# Side-chain swaps in a minibinder against a carboxypeptidase regulatory-like domain

The target is a carboxypeptidase regulatory-like domain-containing protein from Planctomycetaceae.

Target sequence: MMRSLIYLLPVLALGCGRAAVDPQARDVYPVAGTITYQGRPICDGVVRFHPVKEFDDGKPFILPRGVVDEEGNMIVSTYGTGDGAPAGEYRLSISWQGPLEGVDEDEEDLLPELIPRKYRNPETSGLYCVVSEIPENLIPPVELN

Starting binder sequence: QESAAEIQKRYIINALSEKKPLSKLLAEEIEQFVDYLKKKNPDEAIEILELAIEKFEKEKMKRTAERFKKLLEKVKEAKAQ

A model of the two together, with the target as the first chain:
């Protein structure tokens, strides 16, 4: 009995992986850590990740940022919530105006920064993060003073 | 397979389309993504900015919307060159 042979081979030749546009984004790796100020979680605080070196493709990228939850856990996002950051070395800067639930734009514009100014500048914060190509990058607990 | 840029676009569009509080952090995320797109896909950057301006004005974040309008002008000028 003869079989209908060999008429699906061209599907592999379409090379969907080969034809896939090289993502213009970098691969991201999960990052986790905790941030407190004088023992208190910096709820709704923002951590910005500033690359120490230019990425080798020469293109600006969406910079990673962390948002700190009410327990002090930082959730790091680059292209979507919680996806992490590209591998590399970062200087961190942190801003915190206190919890922002229910605060409108006019109120937020009047809120002072609650942590020392040195932390808001990556060159003076003394805060660093190395993101490696591993499934989970755990940052040592950050205690701001 | 969906690229990281397509994922970020969907995230931003969903955030602008849902009835959720807007934030200055979302505005920063939009500005970062527009900066990423402006040379690669300027029409897409323009579309996102126009949607962001409409939503932020509607939600009474007028200073943020004005910042987006200035950025939109710069993207359009760069595209026209």
């Amino acid at each position: 009995m003869m079989r209908s042979l060999i008429y699906l081979l061209p599907v592999l030749a379409l090379g969907c992986g080969r034809a896939a546009v090289d993502p213009q984004a970098r691969d991201v790796y999960p990052v986790a850590g905790t941030i407190t100020y004088q023992g208190r979680p910096i709820c709704d605080g923002v951590v910005r990740f500033h690359p120490v070196k230019e990425f080798d493709d020469g293109k600006p990228f969406i910079l990673p940022r962390g948002v700190v939850d009410e327990e002090g856990n930082m959730i790091v996002s680059t292209y979507g919530t919680g996806d992490g950051a590209p591998a590399g070395e970062y200087r961190l800067s942190i801003s915190w105006q206190g919890p922002l639930e229910g605060v409108d734009e006019d109120e937020e514009d009047l809120l002072p920064e609650l942590i020392p100014r040195k932390y808001r500048n990556p060159e003076t914060s003394g805060l660093y993060c190395v993101v490696s190509e591993i499934p989970e990058n755990l940052i040592p607990p950050v205690e701001l003073n | 397979q969906e690229s990281a840029a397509e994922i970020q676009k969907r995230y931003i569009i969903n955030a602008l389309s849902e009835k959720k509080p807007l934030s200055k952090l979302l505005a920063e995320e939009i500005e970062q993504f527009v900066d990423y797109l402006k040379k690669k896909n300027p029409d897409e950057a323009i579309e996102i900015l126009e949607l962001a301006i409409e939503k932020f004005e509607k939600e009474k974040m007028k200073r943020t919307a004005e910042r987006f309008k200035k950025l939109l002008e710069k993207v359009k000028e760069a595209k026209a060159q």

All structures and outcomes below come from prediction rather than measurement, and real binding may differ.

## The acidic patch and the second binder helix

The first design makes the binder swap K24R, which is predicted to be strongly deleterious. In the parent sequence, K24 of helix 2 lies against target E108 and forms a salt bridge with target D109. With arginine, the binder has no reliable placement on the target. The positive charge is preserved, so the site may also depend on the slimmer shape of lysine.

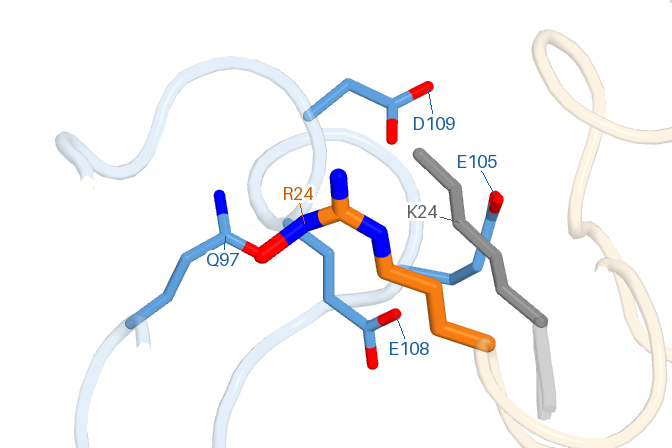
K24R near target Q97, E105, E108 and D109, with the old side chain in gray, the new one in orange and target residues in blue. Only one of the repeated predictions is pictured each time, with dashes for its possible hydrogen bonds; the description keeps to bonds found in a majority of the models.

E59K, in binder helix 3, is also predicted to be strongly deleterious. The glutamate makes no persistent contact with the target, yet reversing its charge leaves the arrangement of the complex uncertain. The contacts do not explain this result.

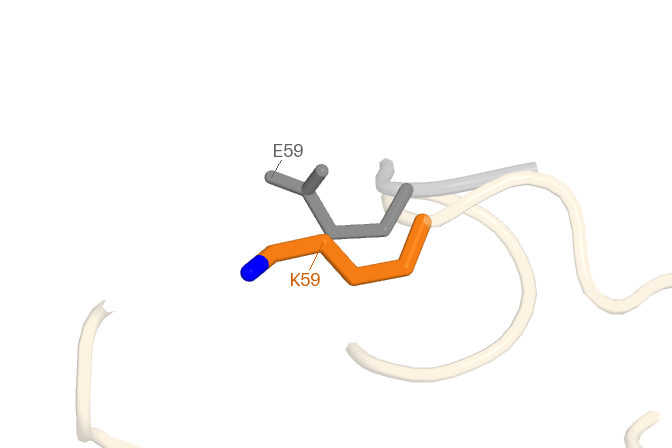
E59K, with no target residue near enough to be drawn.

Swapping K40Q is predicted to be deleterious, though less severely. Binder K40, in helix 2, likewise has no lasting partner on the target. The glutamine design cannot be placed with confidence, and no lost contact accounts for it.

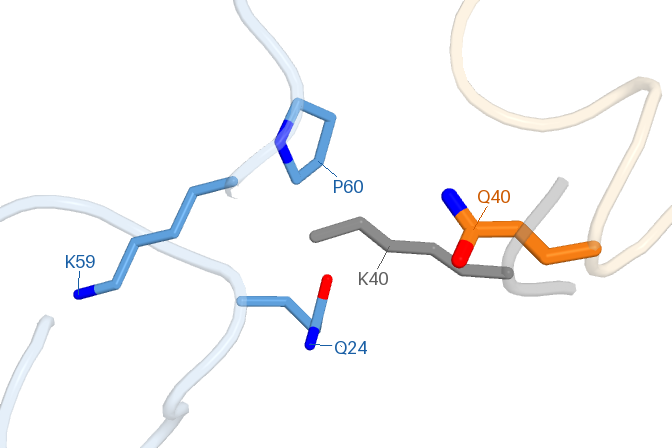
K40Q beside target Q24, K59 and P60.

For R63Y, the prediction is strongly deleterious. Binder R63, in helix 4, rests on target E105 and makes salt bridges with target D106 and D109. Tyrosine has no positive charge to offer these carboxylates, which plausibly explains why no dependable binding geometry emerges.

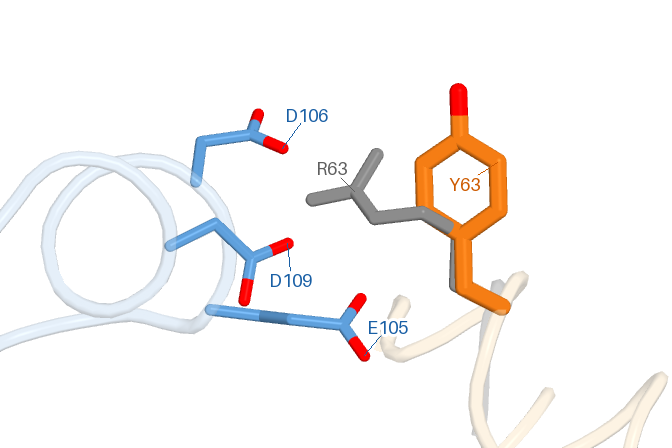
R63Y with target E105, D106 and D109.

The combination E29D/Y36W/R63I is predicted to be strongly deleterious. In the parent sequence, binder E29 pairs with target R65, and binder Y36 lies against target F61. The design shortens the acid, enlarges the ring and removes the charge at position 63, and its placement is unresolved. Losing the arginine is a reasonable suspect given R63Y, but this design alone cannot separate the swaps.

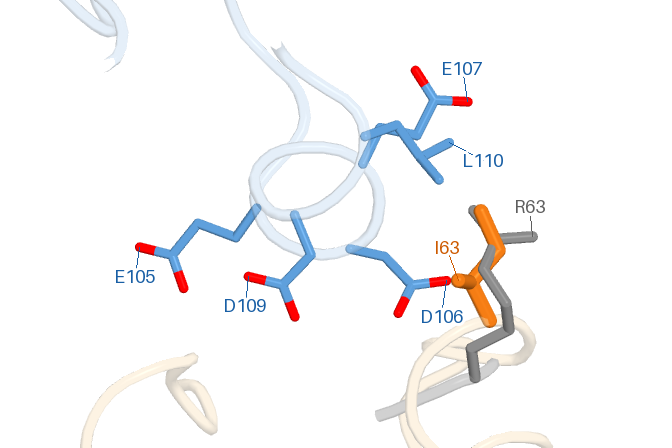
R63I with target E105, D106, E107, D109 and L110.

K24E is predicted to be deleterious. It puts a negative charge where the binder's lysine meets target E108 and D109, and no reliable complex results. Repulsion would be expected, although arginine fares worse still, so charge is probably only part of what this position requires.

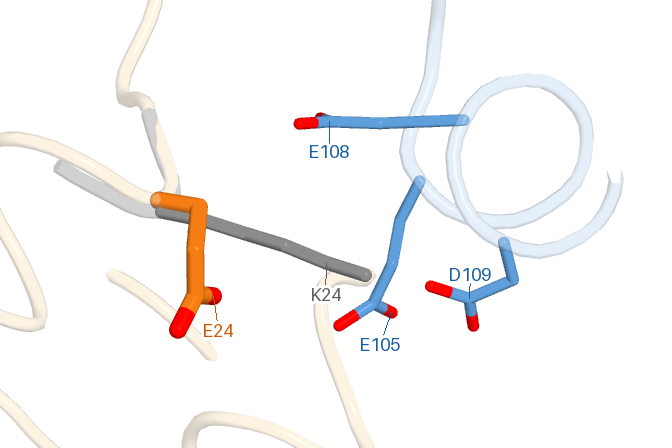
K24E with target E105, E108 and D109.

A design carrying K24I/L25M/K40R is predicted to be strongly deleterious, and the starting binder remains the parent sequence. Isoleucine cannot make the salt bridge to target D109, methionine replaces the branched leucine that covers target V46, and position 40 keeps its charge. With no trustworthy model of the complex, blame cannot be divided, but the result agrees with the other swaps of binder K24.

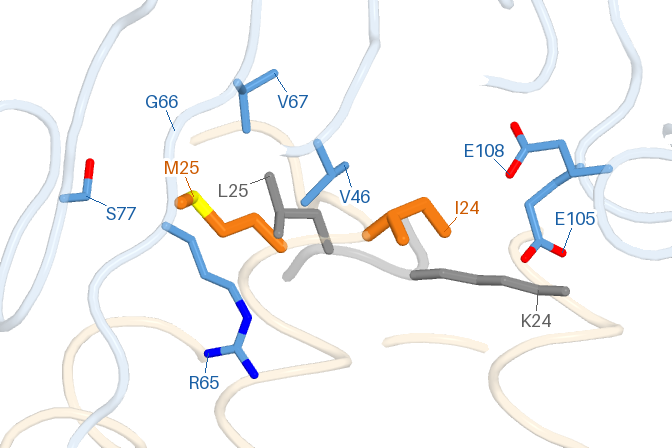
L25M and K24I with target V46, R65, V67, E105 and E108.

## Target F61, R65 and the N-terminal loop

E29D/Y36W/T64S is predicted to be beneficial and becomes the parent sequence. Binder D29 keeps the salt bridge to target R65 with a shorter side chain, and binder L25 now also lies against that arginine. The larger ring of binder W36 reaches target D22 as well as F61. Binder S64 retains threonine's hydrogen bonding to target E105, including the backbone interaction. The broader packing may underlie the gain, though no swap is isolated. Because E29D/Y36W is tolerated here, R63I becomes the likelier cause of the earlier loss with that pair.

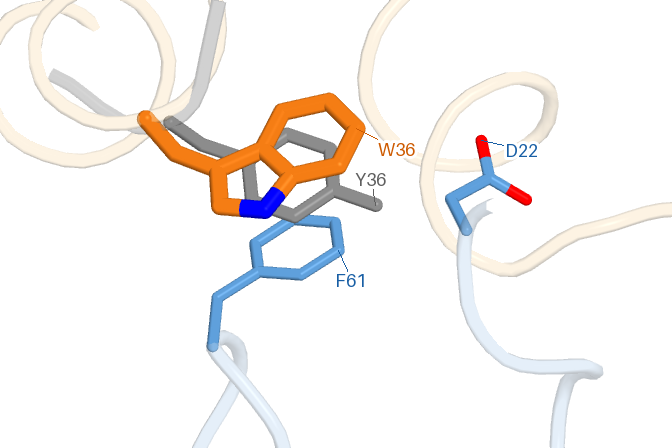
Y36W with target D22 and F61.

A4W/W36K/K62R is predicted to be strongly deleterious. In the parent sequence, binder A4 of helix 1 forms a backbone-to-backbone hydrogen bond with target P23, and binder K62 has a backbone hydrogen bond to target E105. Tryptophan may crowd the close approach at position 4, while lysine at 36 removes the ring that covers target D22 and F61. These remain conjectures, since the design has no settled position on the target.

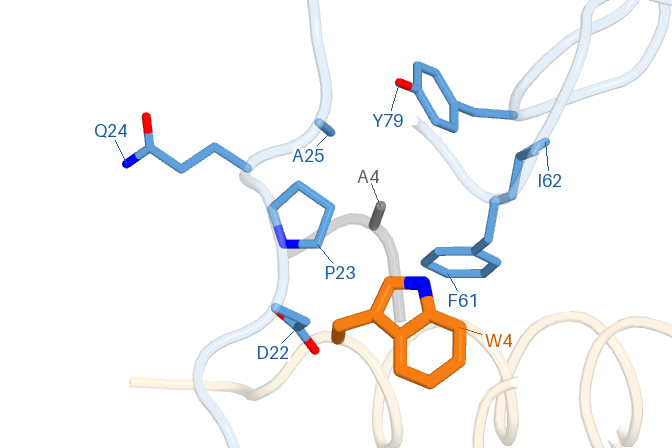
A4W among target D22, P23, Q24, A25, F61, I62 and Y79.

The single swap A5M is predicted to be strongly deleterious. Binder A5 only grazes target D22 and F61. Methionine keeps a marginal contact with D22 alone, and the binder shifts. The longer side chain gains no packing, which suggests that this face of helix 1 favors a small residue.

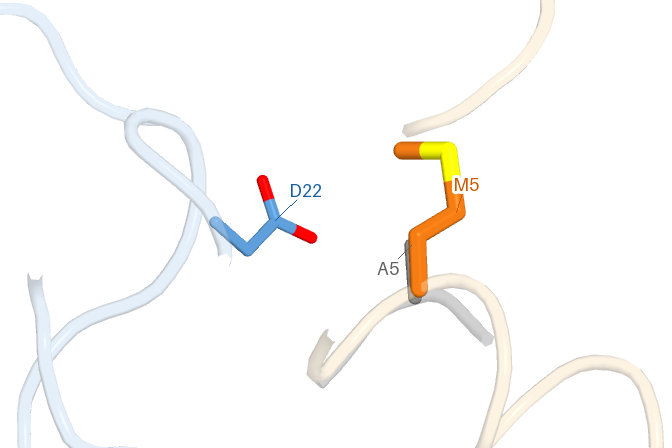
A5M beside target D22.

With E2A/D29N/W36R, the predicted effect is strongly deleterious, and the binder's location becomes uncertain. Binder E2 merely brushes target A25, so it has little contact to lose. Asparagine at 29, however, gives up the charge that pairs with target R65, and arginine at 36 replaces the broad ring over target D22 and F61. Either loss could matter.

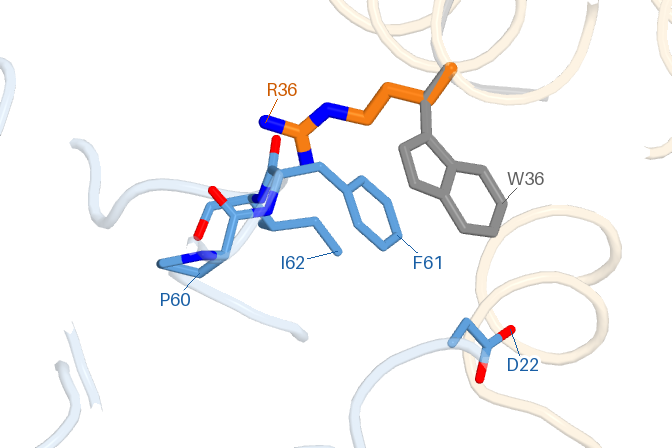
W36R with target D22, P60, F61 and I62.

L25I/K40P/S64E is predicted to be strongly deleterious. The binder adopts a different orientation, in which I25 scarcely reaches target R65 and leaves target V46. Binder P40 loses the contact with target A20 that K40 has in this parent sequence, and binder E64 loses the hydrogen bonding to target E105. Proline may disturb helix 2, and glutamate may be repelled by the acidic patch, but their effects cannot be separated.

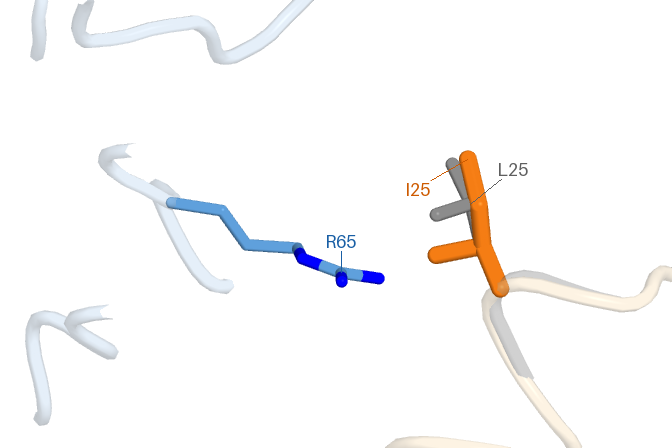
L25I beside target R65.

## Binder helices 1 and 4 at the interface

The pair K40R/R63W is predicted to be strongly deleterious. It alters the binder lysine lying on target A20 and removes the arginine that bridges to target D106 and D109. No convincing complex is obtained. As with tyrosine, a neutral ring at position 63 seems a poor match for these acids, although K40R may contribute.

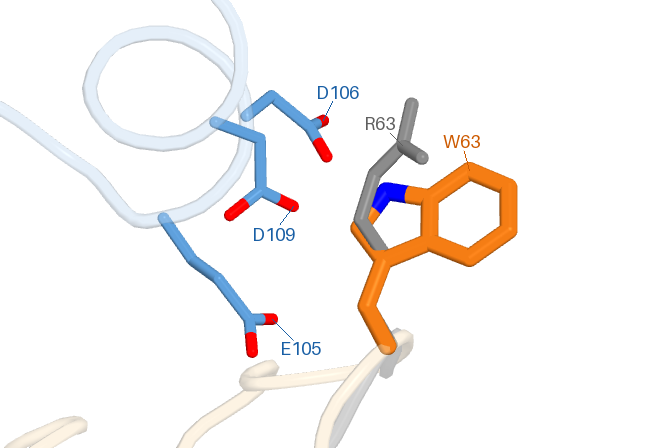
R63W with target E105, D106 and D109.

Q8F is predicted to be beneficial and is carried forward. Binder Q8, in helix 1, lies against target F61 and I62, and phenylalanine keeps both while extending to target Y79. Binder A4 also gains contact with Y79 and binder Y11 with target G80, whereas binder L25 leaves target R65. This swap stands alone, so the gain belongs to it, probably because an aromatic ring suits these hydrophobic neighbors better than a polar amide does.

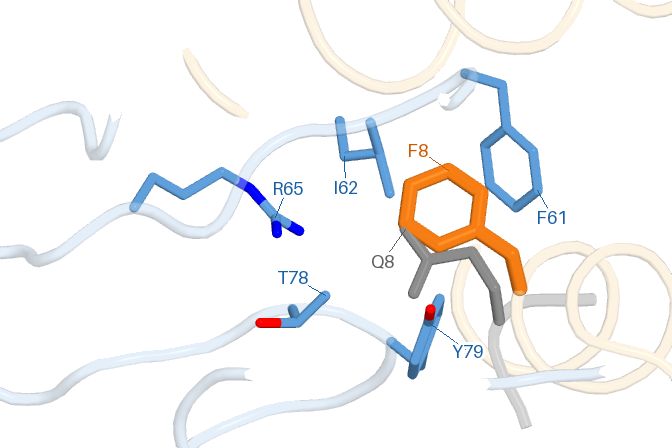
Q8F among target F61, I62, R65, T78 and Y79.

S3T/E59K/R63I is predicted to be strongly deleterious. The binder shifts and forms new contacts: T3 settles against target D22, which serine only skims, and K59 makes a salt bridge to target E105. Binder I63 lies on target D109 and L110, with a backbone hydrogen bond to D109, but the arginine's salt bridges are gone. Binder K24 also loses its salt bridge to D109, and binder F8 leaves target Y79. The new contacts apparently do not compensate, and both E59K and R63I have already appeared in unfavorable designs.

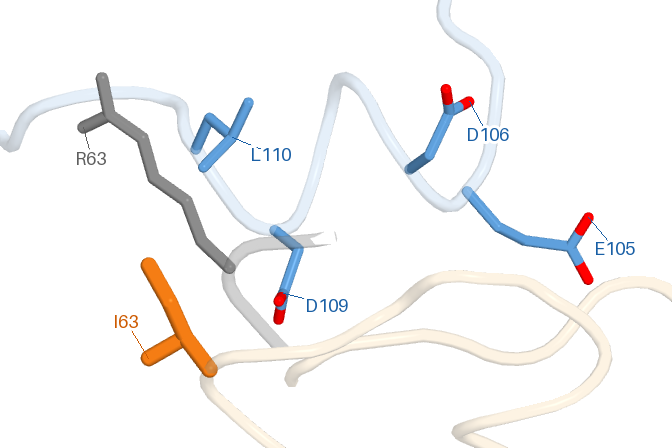
R63I with target E105, D106, D109 and L110.

On its own, R63L is predicted to be strongly deleterious. Leucine touches target D106 and makes a backbone hydrogen bond to it, but cannot replace the salt bridges. As the binder shifts, its K24 loses the pairing with target D109, and its K62 and S64 lose their backbone hydrogen bonds to target E105. The arginine therefore appears to hold its neighbors in register along the acidic patch, consistent with the tyrosine, tryptophan and isoleucine designs.

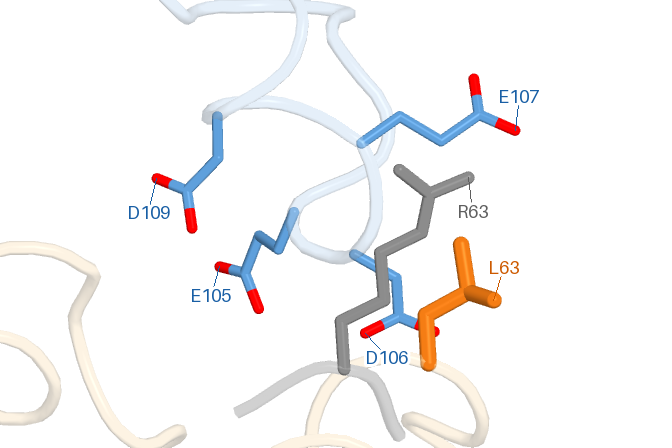
R63L with target E105, D106, E107 and D109.

## Target Y79 and the loop around I62

The swaps A4P/Y11N are predicted to be beneficial and enter the parent sequence. Binder A4 contacts target A25, F61 and Y79 and hydrogen-bonds to the backbone of target P23. Proline, which lacks a backbone NH but is often tolerated at the start of a helix, instead nestles against target D22, A25 and Y79. Binder N11 only skirts target Y79, G80 and T81, where tyrosine rests on G80.

The binder shifts, and its F8, F33 and W36 leave target F61. In exchange, binder P21 meets target G102 and D104, and binder L22 forms a backbone-to-backbone hydrogen bond with target E105. This reseating may explain the gain, which cannot be assigned to either swap alone.

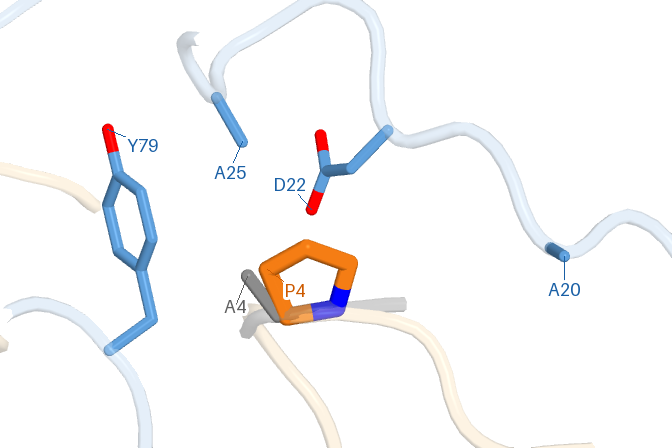
A4P with target A20, D22, A25 and Y79.

P4D/A5K is predicted to be strongly deleterious. In the parent sequence, binder P4 fits against target D22, A25 and Y79, and binder A5 makes a backbone hydrogen bond to D22. The design has no reliable placement. Aspartate brings a like charge near D22, and lysine may be too long for position 5, as methionine seems to be.

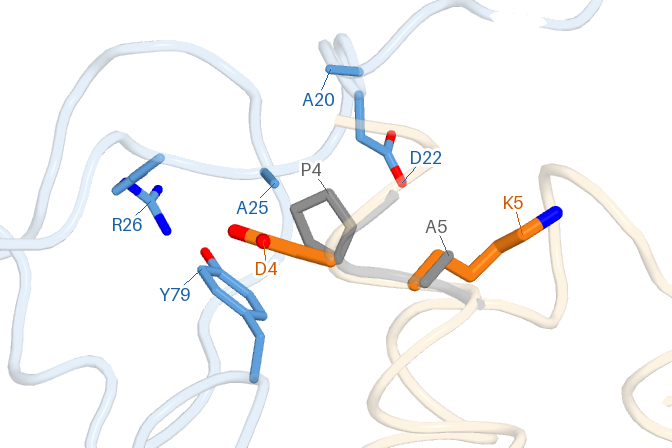
P4D and A5K with target A20, D22, A25, R26 and Y79.

For Q32M/M61Y, the outcome is predicted to be strongly deleterious. Binder Q32 lies against target I62 and L63 and hydrogen-bonds to the L63 backbone. Methionine keeps the packing and reaches target R65, but its side chain cannot make that bond. Binder M61 spans target D104, E105 and D106, whereas tyrosine touches only E105. Binder K62 and R63 regain backbone hydrogen bonds to E105, but the target contacts of binder P21 and L22 are lost. Either swap could be responsible.

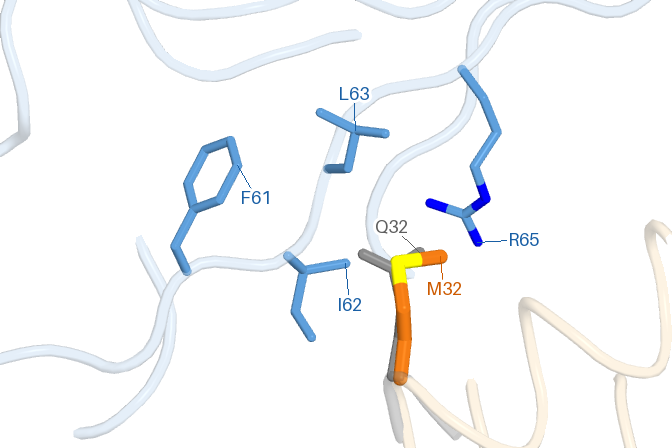
Q32M with target F61, I62, L63 and R65.

## What the target asks of a binder

The best design overall carries A4P/Q8F/Y11N/E29D/Y36W/T64S. It is predicted to be far better than the starting binder, and its interface is modelled with confidence.

Final binder sequence: QESPAEIFKRNIINALSEKKPLSKLLAEDIEQFVDWLKKKNPDEAIEILELAIEKFEKEKMKRSAERFKKLLEKVKEAKAQ

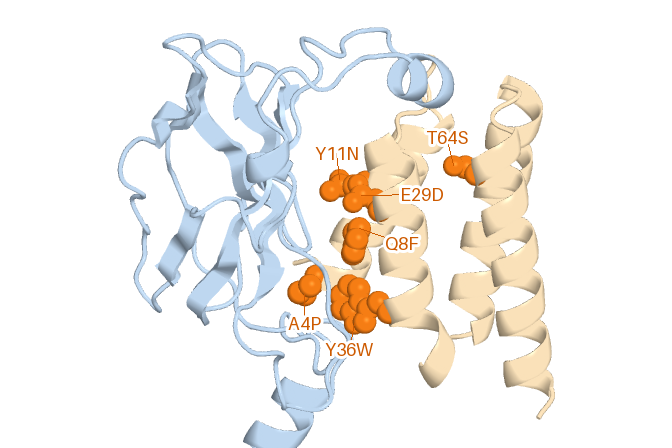
The final complex, with the target in pale blue, the binder in pale orange and side chains that differ from the start as orange spheres.

At the target's acidic patch, from D104 to D109, the predictions favor lysine at binder position 24, paired with D109, and a small hydroxyl at 64, hydrogen-bonded to E105. Binder P21, L22 and M61 complete this edge. They also favor arginine at 63: every design replacing it fares much worse, although it is not among the steady contacts of the final model.

The target's basic patch is matched by acids, with binder E28 bridging to target R48 and R65 and binder D29 to R65. Beside them, binder L25 covers target V46 and R65, and binder Q32 hydrogen-bonds to the backbone of target L63.

Around target I62 and Y79, the predictions favor aromatic rings at binder positions 8 and 36, with the clearest evidence for F8. In the final model, binder W36 also lies against target Q24, A25 and P60 and hydrogen-bonds to the Q24 backbone, while binder K40 rests on Q24. Compact residues, proline and alanine, suit binder positions 4 and 5 near target D22.

The predictions disfavor replacing binder K24, even with arginine, putting hydrophobic residues at 63, and adding long side chains at 5. Bulk or charge at 4 and basic residues at 36 also look unfavorable, though only in combined swaps. Binder K40 and E59 are best retained, since swapping either is predicted to be deleterious even when it has no steady contact with the target.